Mutations in a nanobody against a Rokubacteria luciferase domain-containing protein

The target is a luciferase domain-containing protein from unclassified Candidatus Rokubacteria, possibly just one domain of it.

Target sequence: MAARLNEALGGWSGVRITPMFGRWGYFVGETLFACFPLKEKERDLWIRLSTDDQARALRGGRIRPHRRFARRGWVELDVEAPEDVSRALAWLRRAHALASRTARIDEHKEA

Starting nanobody, numbered sequentially along the chain: QVQLQESGGGLVQAGGSLTLSCAVSGLTSRNYAAGWFRQAPGKEREFVAAIDTFFGLTYYTDSVKGRFTISRDNAKNTVFLQMNSLKPEDTAVYYCAAVSFRRLGDTTAAETYNYWGQGTQVTVSS

Co-folded model of the target and the binder:
């Protein structure tokens, strides 16, 4: 499943994909917006969402609050099959948009 | 300028414990990764453990899992390595390293890290 996620996200504007801490990290600039385990037996995708998007995601029953960072907008979603990737991409696009806004703000402040 | 200063090394008997500290100063990035590498005589520098300053995610090389714990004190920009159940094969110079999230790559690769301390010696006797 990681290969499918990496292929899908690899074409998104400003996205950098790198292994970190036993996980694939998905970044725009300094902003980590998602990560997914390197190991095949692990399947929990972490996604950073806005407060509103997090609330919506949690109502669906398939997504759970992040075990430690729910208060920072993070959720967990298991990705075990291709259909899980398709569902995750909808939330990942919203996370990417949020991260891209943050990265533009940081770039502007440096200018 | 970024400075990393290690402390806490020394001589200890097998089965013993040490805590290493790394004070990080001058790094302006809000988020960074910090880690510990070690180098025994005649060997290449190897990854030991790493932590990030945002989540507190940790990662360990297999040979130290369950014995070593990396942690941090955000208020003082200090990273710690608690080393328990030490073995003679843990004998090495231990280096603290850091890199901003903007430049973060493979967490276990030494070339990922662009800031390094001078090292602190850990010697574990039989």
């Amino acid at each position: 499943m990681a290969a499918r996620l990496n292929e899908a996200l690899g074409g998104w504007s400003g996205v950098r994909i790198t292994p970190m801490f036993g996980r694939w990290g998905y970044f725009v600039g300094e902003t980590l917006f998602a990560c997914f385990p390197l190991k095949e037996k692990e399947r929990d995708l972490w996604i950073r969402l806005s407060t509103d998007d997090q609330a919506r995601a949690l109502r669906g029953g398939r997504i759970r609050p992040h075990r430690r960072f729910a208060r920072r907008g993070w959720v967990e979603l298991d990705v075990e099959a291709p259909e899980d990737v398709s569902r995750a991409l909808a939330w990942l696009r919203r996370a990417h948009a949020l991260a891209s806004r943050t990265a533009r703000i940081d770039e502007h402040k440096e200018a | 300028q970024v400075q990393l200063q290690e402390s806490g090394g020394g001589l200890v008997q097998a089965g013993g414990s040490l805590t290493l500290s790394c004070a990080v100063s001058g790094l302006t990035s809000r988020n960074y990764a910090a880690g510990w590498f070690r180098q025994a005589p005649g060997k290449e520098r190897e990854f030991v453990a790493a932590i990030d300053t945002f989540f507190g995610l940790t990662y360990y090389t297999d040979s130290v899992k369950g014995r070593f714990t990396i942690s941090r004190d955000n208020a003082k920009n200090t990273v710690f390595l608690q080393m328990n159940s030490l073995k003679p094969e843990d004998t090495a110079v231990y280096y603290c390293a850091a890199v901003s999230f903007r430049r973060l790559g493979d967490t276990t690769a030494a070339e990922t890290y662009n800031y390094w301390g001078q090292g602190t010696q850990v010697t574990v006797s039989s």

All the structures and effects described here come from computational prediction of the binding interface, and none is measured.

For the Arg30Lys mutant, the predicted binding affinity holds steady. In CDR1 of the binder, Arg30 forms a salt bridge with the target's Asp106, whereas lysine keeps the charge but finds no lasting partner. That salt bridge therefore appears dispensable, at least while the side chain stays long and positive. The starting design is kept.

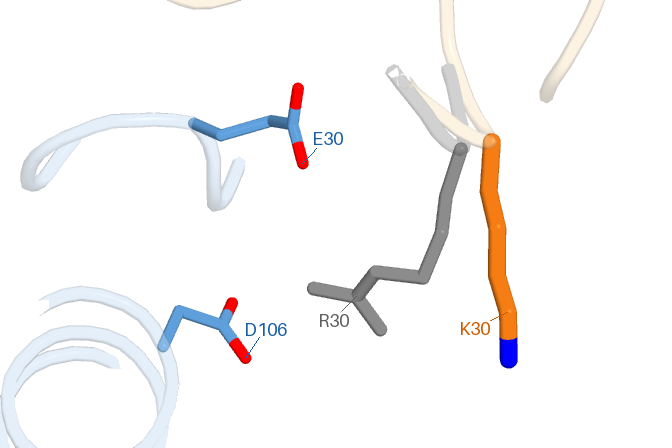
Arg30Lys near target Glu30 and Asp106, with the old side chain in gray, the new one in orange and the target's residues in blue. The close-ups each come from a single predicted structure, whose polar contacts are dashed; the text goes by what most predictions agree on, which may be fewer bonds.

As a variant of the starting design, Tyr59Met is predicted to be a stronger binder. The CDR2 tyrosine lies against Phe21 and Gly22 in a target loop, and methionine keeps only the contact with Phe21. A flexible, nonpolar chain may fit that ring more comfortably than a rigid tyrosine does. This mutant becomes the best design so far.

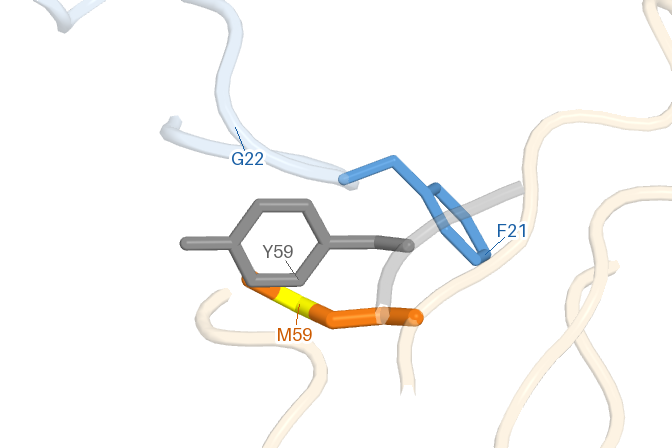
Tyr59Met beside target Phe21 and Gly22.

If the binder is given Thr28Arg, it will likely bind the target no differently. This CDR1 position only grazes the target's Glu110 with either side chain. Although arginine could pair with a glutamate, no salt bridge forms, and Thr28 stays.

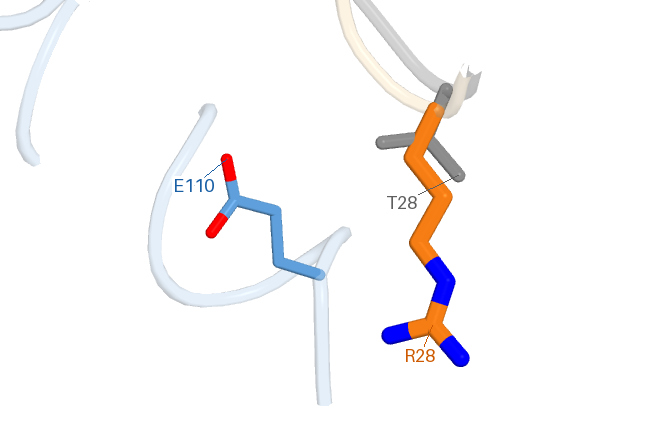
Thr28Arg near target Glu110.

The Thr107Ser change seems to do nothing for predicted binding. In CDR3, Thr107 rests against the target's Phe21 and hydrogen-bonds to its backbone. Serine keeps the packing and loses the bond, which suggests that this bond contributes little by itself. Threonine is retained.

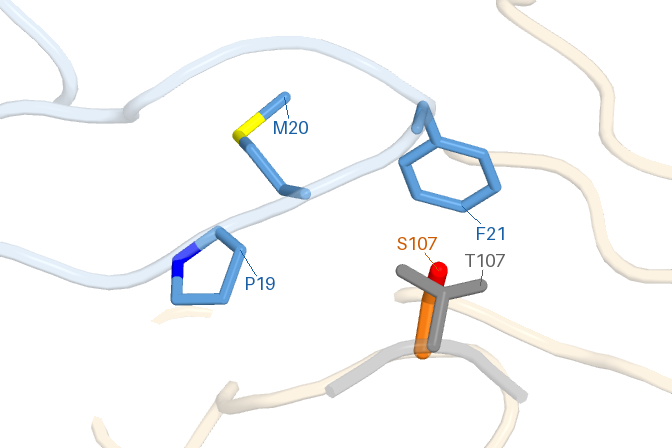
Thr107Ser with target Pro19, Met20 and Phe21.

With Arg30Glu and Thr107Ile together, the computed affinity declines. The binder's Arg30, which in the best design so far only brushes the target's Glu30, becomes a glutamate that forms a salt bridge with target Arg72. Ile107 still meets Phe21 but has no hydroxyl to bond to its backbone. Elsewhere, the binder's Asp52 gains contact with Met20, and its Phe54 loses a backbone hydrogen bond to Arg72. The new charge pair may disturb the neighboring CDR2 contact, but the two mutations cannot be judged separately, and both are dropped.

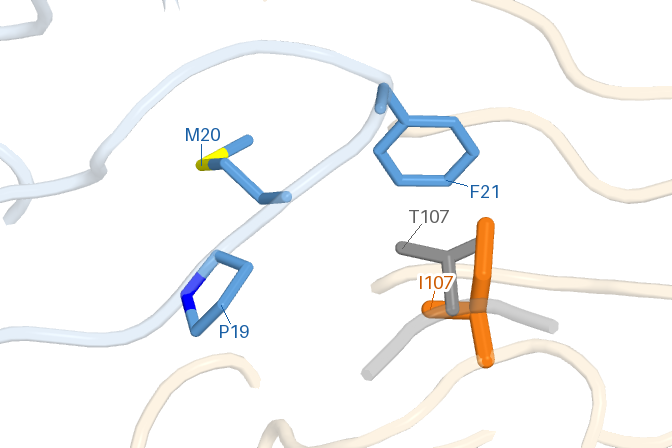
Thr107Ile, one of the two mutations, with target Pro19, Met20 and Phe21.

Ser29Arg is expected to bind about as effectively as the best design so far. The CDR1 serine lightly touches the target's Glu30, while the arginine makes no persistent contact. Its neighbor in the binder, Arg30, picks up salt bridges with target Glu30 and Glu110, yet these bring no net gain. Ser29 remains.

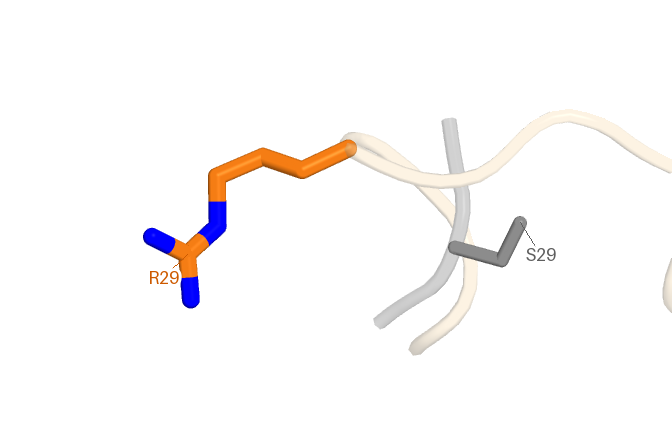
Ser29Arg, with the old binder laid onto the new pose and no target residue close enough to draw.

Given Arg103Lys, the binder will likely hold the target much as before. Both side chains at this CDR3 position make only glancing contact with the target's Arg16, so there is probably little to gain or lose. The mutation is not adopted.

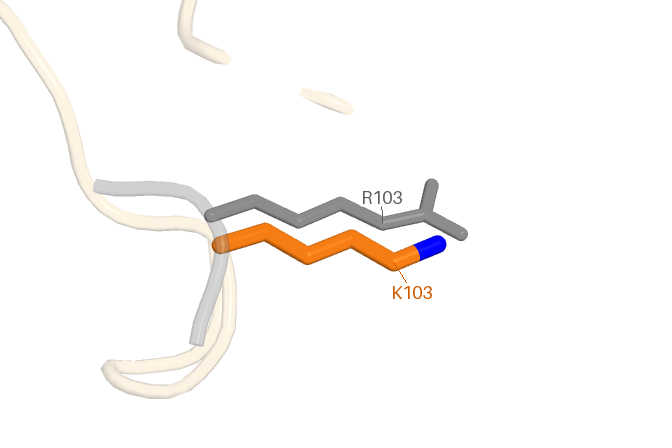
Arg103Lys, with no target residue close enough to draw.

The combination of Ser29Met and Leu57Ile seems to hurt predicted binding badly. Ser29 is at the fringe of the interface, but Leu57 in CDR2 sits against the target's Phe21 and Trp46. The mutant cannot be placed on the target with confidence, so its contacts are unknown. Changing the branching of a side chain next to those aromatic rings is a plausible cause, though the methionine may contribute. Neither is kept.

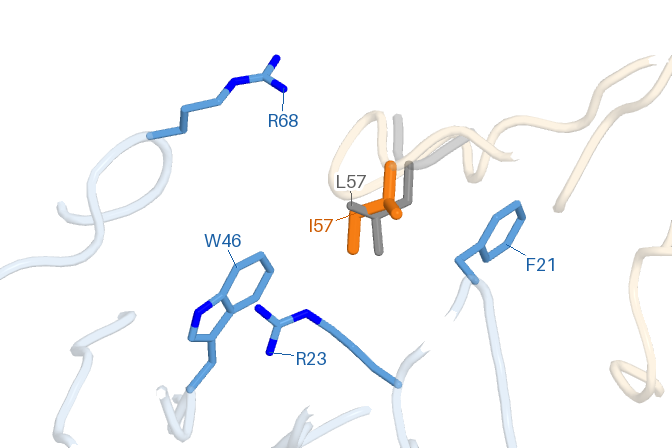
Leu57Ile, one of the two mutations, with target Phe21, Arg23, Trp46 and Arg68.

For the mutant with Leu57Thr and Leu104Glu, the modelled affinity falls steeply. Beforehand, Leu57 contacts the target's Phe21 and Trp46, while Leu104 in CDR3 lies against Met20 and makes a backbone hydrogen bond to Arg16. Afterward, no reliable binding arrangement emerges. Both mutations put polar groups where a leucine covers nonpolar surface, and either could be responsible. Both leucines stay.

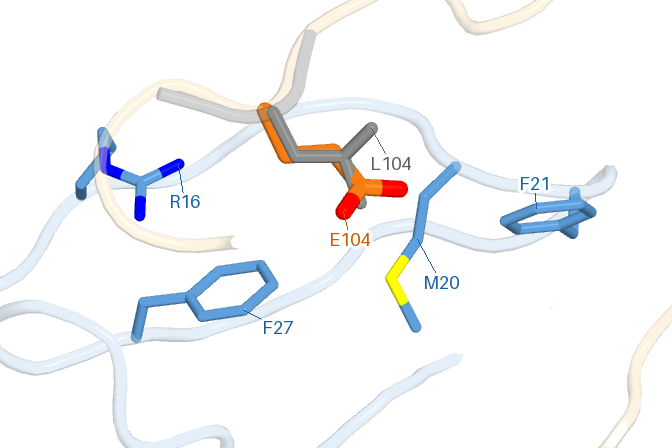
Leu104Glu, with the mutant laid onto the earlier design's pose beside target Arg16, Met20, Phe21 and Phe27.

The mutant carrying Ala50Met and Asp52Gln is predicted to be a far weaker binder. Both original CDR2 residues are short and sit directly against the target's Phe21, and with the replacements the model finds no trustworthy complex. Longer side chains may fill the space that the ring needs, although this pair does not show which one matters. Both are discarded.

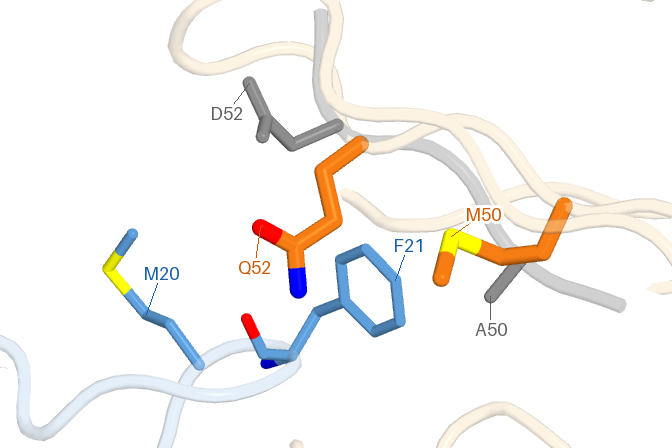
Asp52Gln and Ala50Met beside target Met20 and Phe21.

If the binder is given Leu57Tyr and Thr107Trp, it will likely bind much worse. Leu57 and Thr107 both touch the target's Phe21, one from CDR2 and one from CDR3. With large aromatics at both positions, the binder's placement becomes uncertain. Crowding around Phe21 is a reasonable inference, and the best design so far is unchanged.

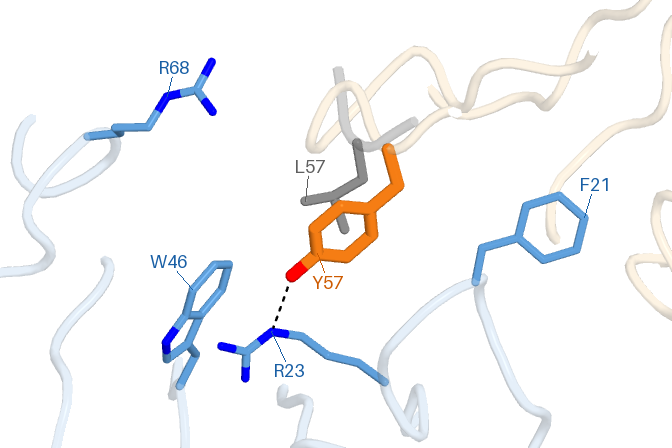
Leu57Tyr, one of the two mutations, with target Phe21, Arg23, Trp46 and Arg68.

Together, Phe55Met and Gly105Ala seem to help predicted binding. In CDR2, Phe55 occupies a hydrophobic patch formed by the target's Leu32, Trp46, Phe69 and Trp74. Methionine gives up Leu32 but keeps the aromatic partners, to which its flexible, sulfur-containing chain is well suited. In CDR3, Gly105 skims the target's Thr18 and Pro19, and alanine extends that light contact to Met20 and may stiffen the loop. The gain belongs to the pair, and both join Met59 in the best design so far.

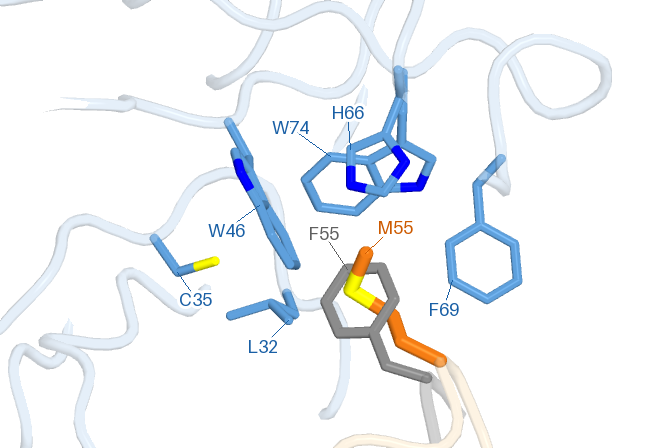
Phe55Met among target Leu32, Cys35, Trp46, His66, Phe69 and Trp74.

For the Arg30Phe mutant, the predicted affinity drops sharply. The binder exchanges its salt bridge to target Asp106 for packing against Arg72. Its Met55 gains contact with Leu32, and its Thr107 loses the hydrogen bond to the Phe21 backbone. Since the lysine mutant shed the same salt bridge harmlessly, and the serine mutant the same hydrogen bond, those losses hardly explain the result. A bulky, uncharged ring may suit this charged area poorly or shift the binder. Arg30 stays.

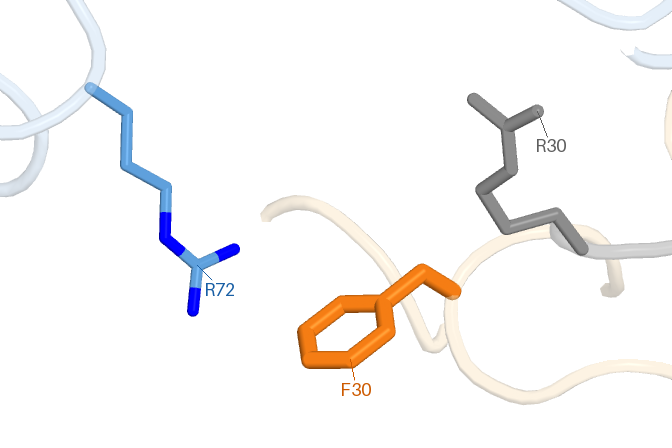
Arg30Phe beside target Arg72, with the old binder laid onto the new pose.

As a variant of the best design so far, Phe54Tyr is computed to be a stronger binder. The CDR2 phenylalanine contacts the target's Leu32 and Trp74 and makes a backbone hydrogen bond to Arg72. Tyrosine keeps that bond and the packing with Trp74, trades Leu32 for packing with Arg72, and adds a hydrogen bond to Trp74. The hydroxyl probably supplies a polar contact while the ring continues its nonpolar work. Tyr54 is carried forward.

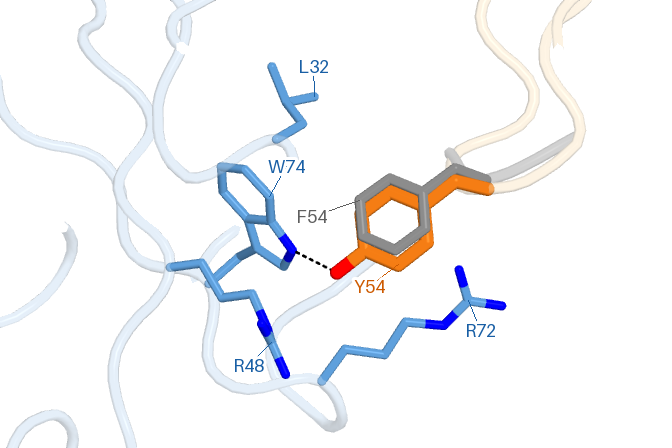
Phe54Tyr with target Leu32, Arg48, Arg72 and Trp74.

Given Leu104Ile and Asp106Glu, the binder will likely bind the target better. Ile104 preserves leucine's backbone hydrogen bond to target Arg16 and its contact with Met20, and also reaches Phe27. The binder's Asp106 only skirts Thr18 and Pro19, whereas Glu106 forms a backbone-to-backbone hydrogen bond with Pro19. As that bond involves no side chain, CDR3 may simply be settling more closely along the target's strand. Neither mutation is isolated, and both enter the best design so far.

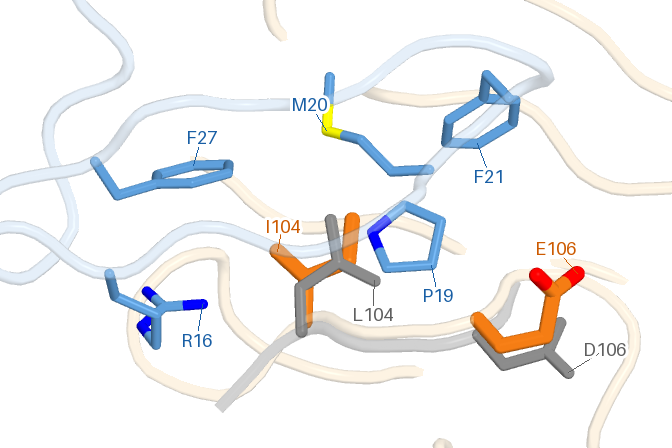
Leu104Ile and Asp106Glu with target Arg16, Pro19, Met20, Phe21 and Phe27.

The pairing of Asn31Glu and Tyr54Gln seems to hurt predicted binding. In CDR1, a faint contact between Asn31 and the target's Glu30 becomes a backbone hydrogen bond. Gln54 retains the backbone bond to Arg72 and adds a bond to the Leu32 backbone, but loses both the packing and the hydrogen bond with Trp74. The new bonds may not repay the loss of the ring, and placing Glu31 near a target glutamate could also cost something. Both mutations are set aside.

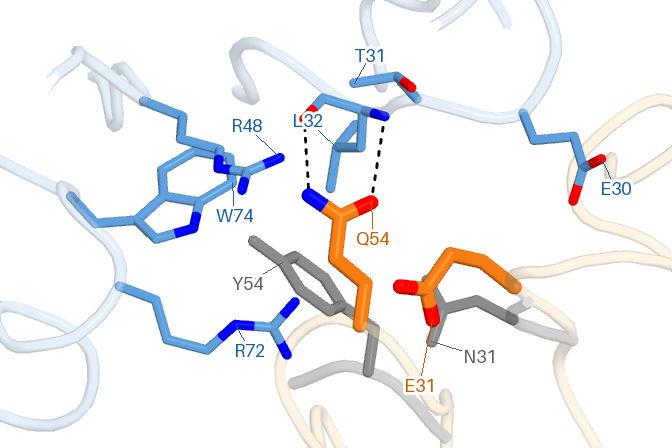
Tyr54Gln and Asn31Glu with target Glu30, Thr31, Leu32, Arg48, Arg72 and Trp74.

For the Asp52Asn mutant, the expected affinity declines. Asparagine touches the target's Phe21 just as aspartate does. The binder's Asn31 even gains a hydrogen bond to the backbone of target Glu30, and its Ile104 gains contact with Phe21. The contacts do not explain the decline, though the negative charge may help organize the binder's loops. Asp52 is retained.

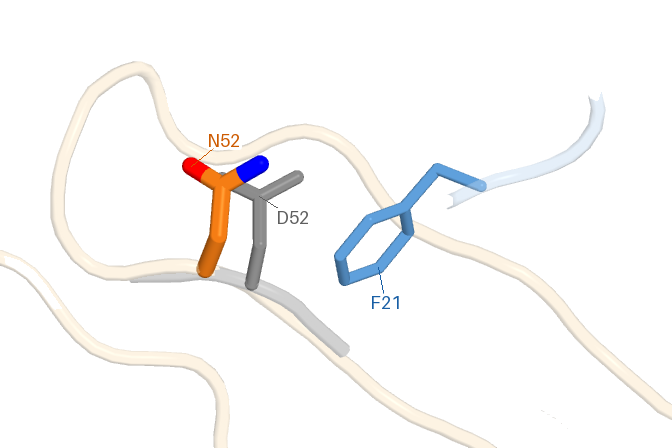
Asp52Asn beside target Phe21.

Arg103Tyr is predicted to be about as effective a binder as the best design so far. Tyrosine, like arginine, stays at the margin of the target's Arg16. The binder's Tyr54 picks up packing with Arg72, while its Arg102 loses a salt bridge with Glu110. These shifts may cancel or may both be minor, and Arg103 stays.

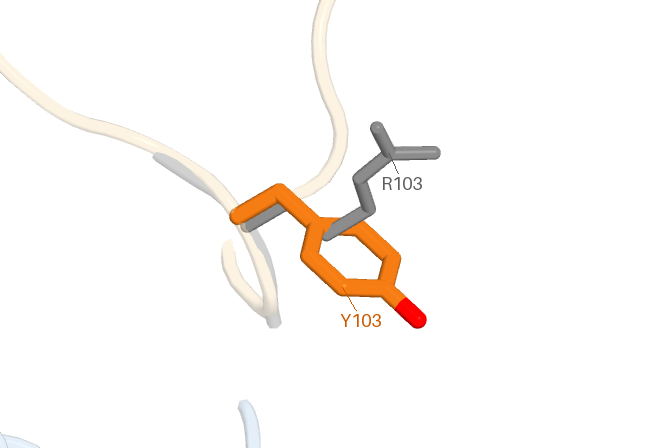
Arg103Tyr, with no target residue close enough to draw.

If the binder is given Leu57Ile alone, it will likely bind the target worse. Isoleucine still contacts the target's Phe21 and Trp46, and the binder's Ile104 gains a backbone hydrogen bond to Thr18, so no missing contact accounts for the loss. Leucine's shape probably fits these rings better. This supports a role for Ile57 in the larger drop seen with Ser29Met, although that mutant was made from an earlier design. Leu57 is kept.

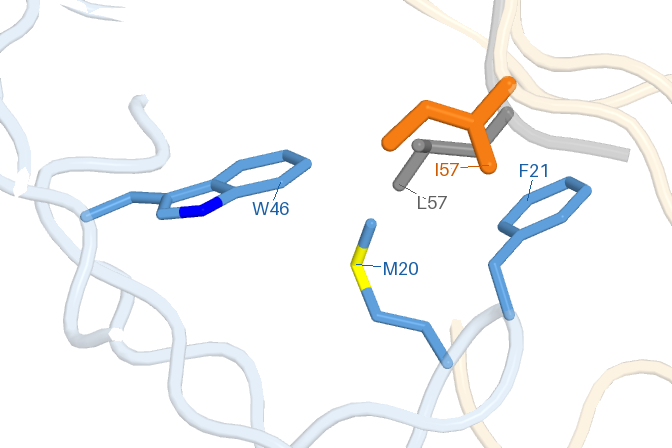
Leu57Ile with target Met20, Phe21 and Trp46.

The best design overall carries Phe54Tyr, Phe55Met, Tyr59Met, Leu104Ile, Gly105Ala and Asp106Glu. It is predicted to bind far better than the starting nanobody, and its interface is modelled with confidence.

Final sequence: QVQLQESGGGLVQAGGSLTLSCAVSGLTSRNYAAGWFRQAPGKEREFVAAIDTYMGLTMYTDSVKGRFTISRDNAKNTVFLQMNSLKPEDTAVYYCAAVSFRRIAETTAAETYNYWGQGTQVTVSS

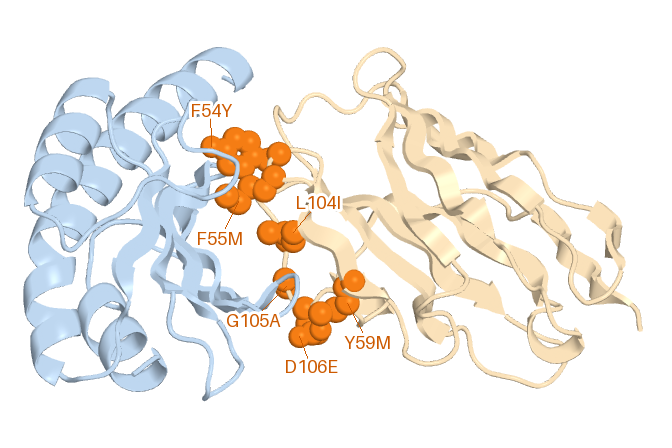
The whole final complex, with the target in pale blue, the binder in pale orange and the side chains that differ from the start as orange spheres.

Against this target, the predictions favor a close fit around its Phe21, provided by the binder's Ala33, Ala50, Asp52, Leu57, Met59 and Thr107. They prefer leucine at 57, aspartate at 52 and methionine over tyrosine at 59, and they accept threonine or serine at 107. On the target's aromatic patch of Trp46, Phe69 and Trp74, they favor a flexible hydrophobe at binder position 55, tested only together with Ala105. Beside it, tyrosine at 54 can both pack against Trp74 and hydrogen-bond to it.

In CDR3, the favored design uses backbone hydrogen bonds from Phe101, Arg102 and Ile104 to the target's Arg16 and from Glu106 to Pro19, with nonpolar side chains at 101 and 104 covering Phe27 and Met20. Binder position 30 does best with a long, positive side chain, and in the final model Arg30 engages the target's Glu30, Thr31 and Asp106. Arginine at 28 or 29, and lysine or tyrosine at 103, make little predicted difference. The predictions argue against phenylalanine at 30, isoleucine at 57 and asparagine at 52. On the less direct evidence of paired mutations, they also disfavor added bulk around Phe21, glutamate at 30, polar replacements at 57 and 104, and loss of the ring at 54.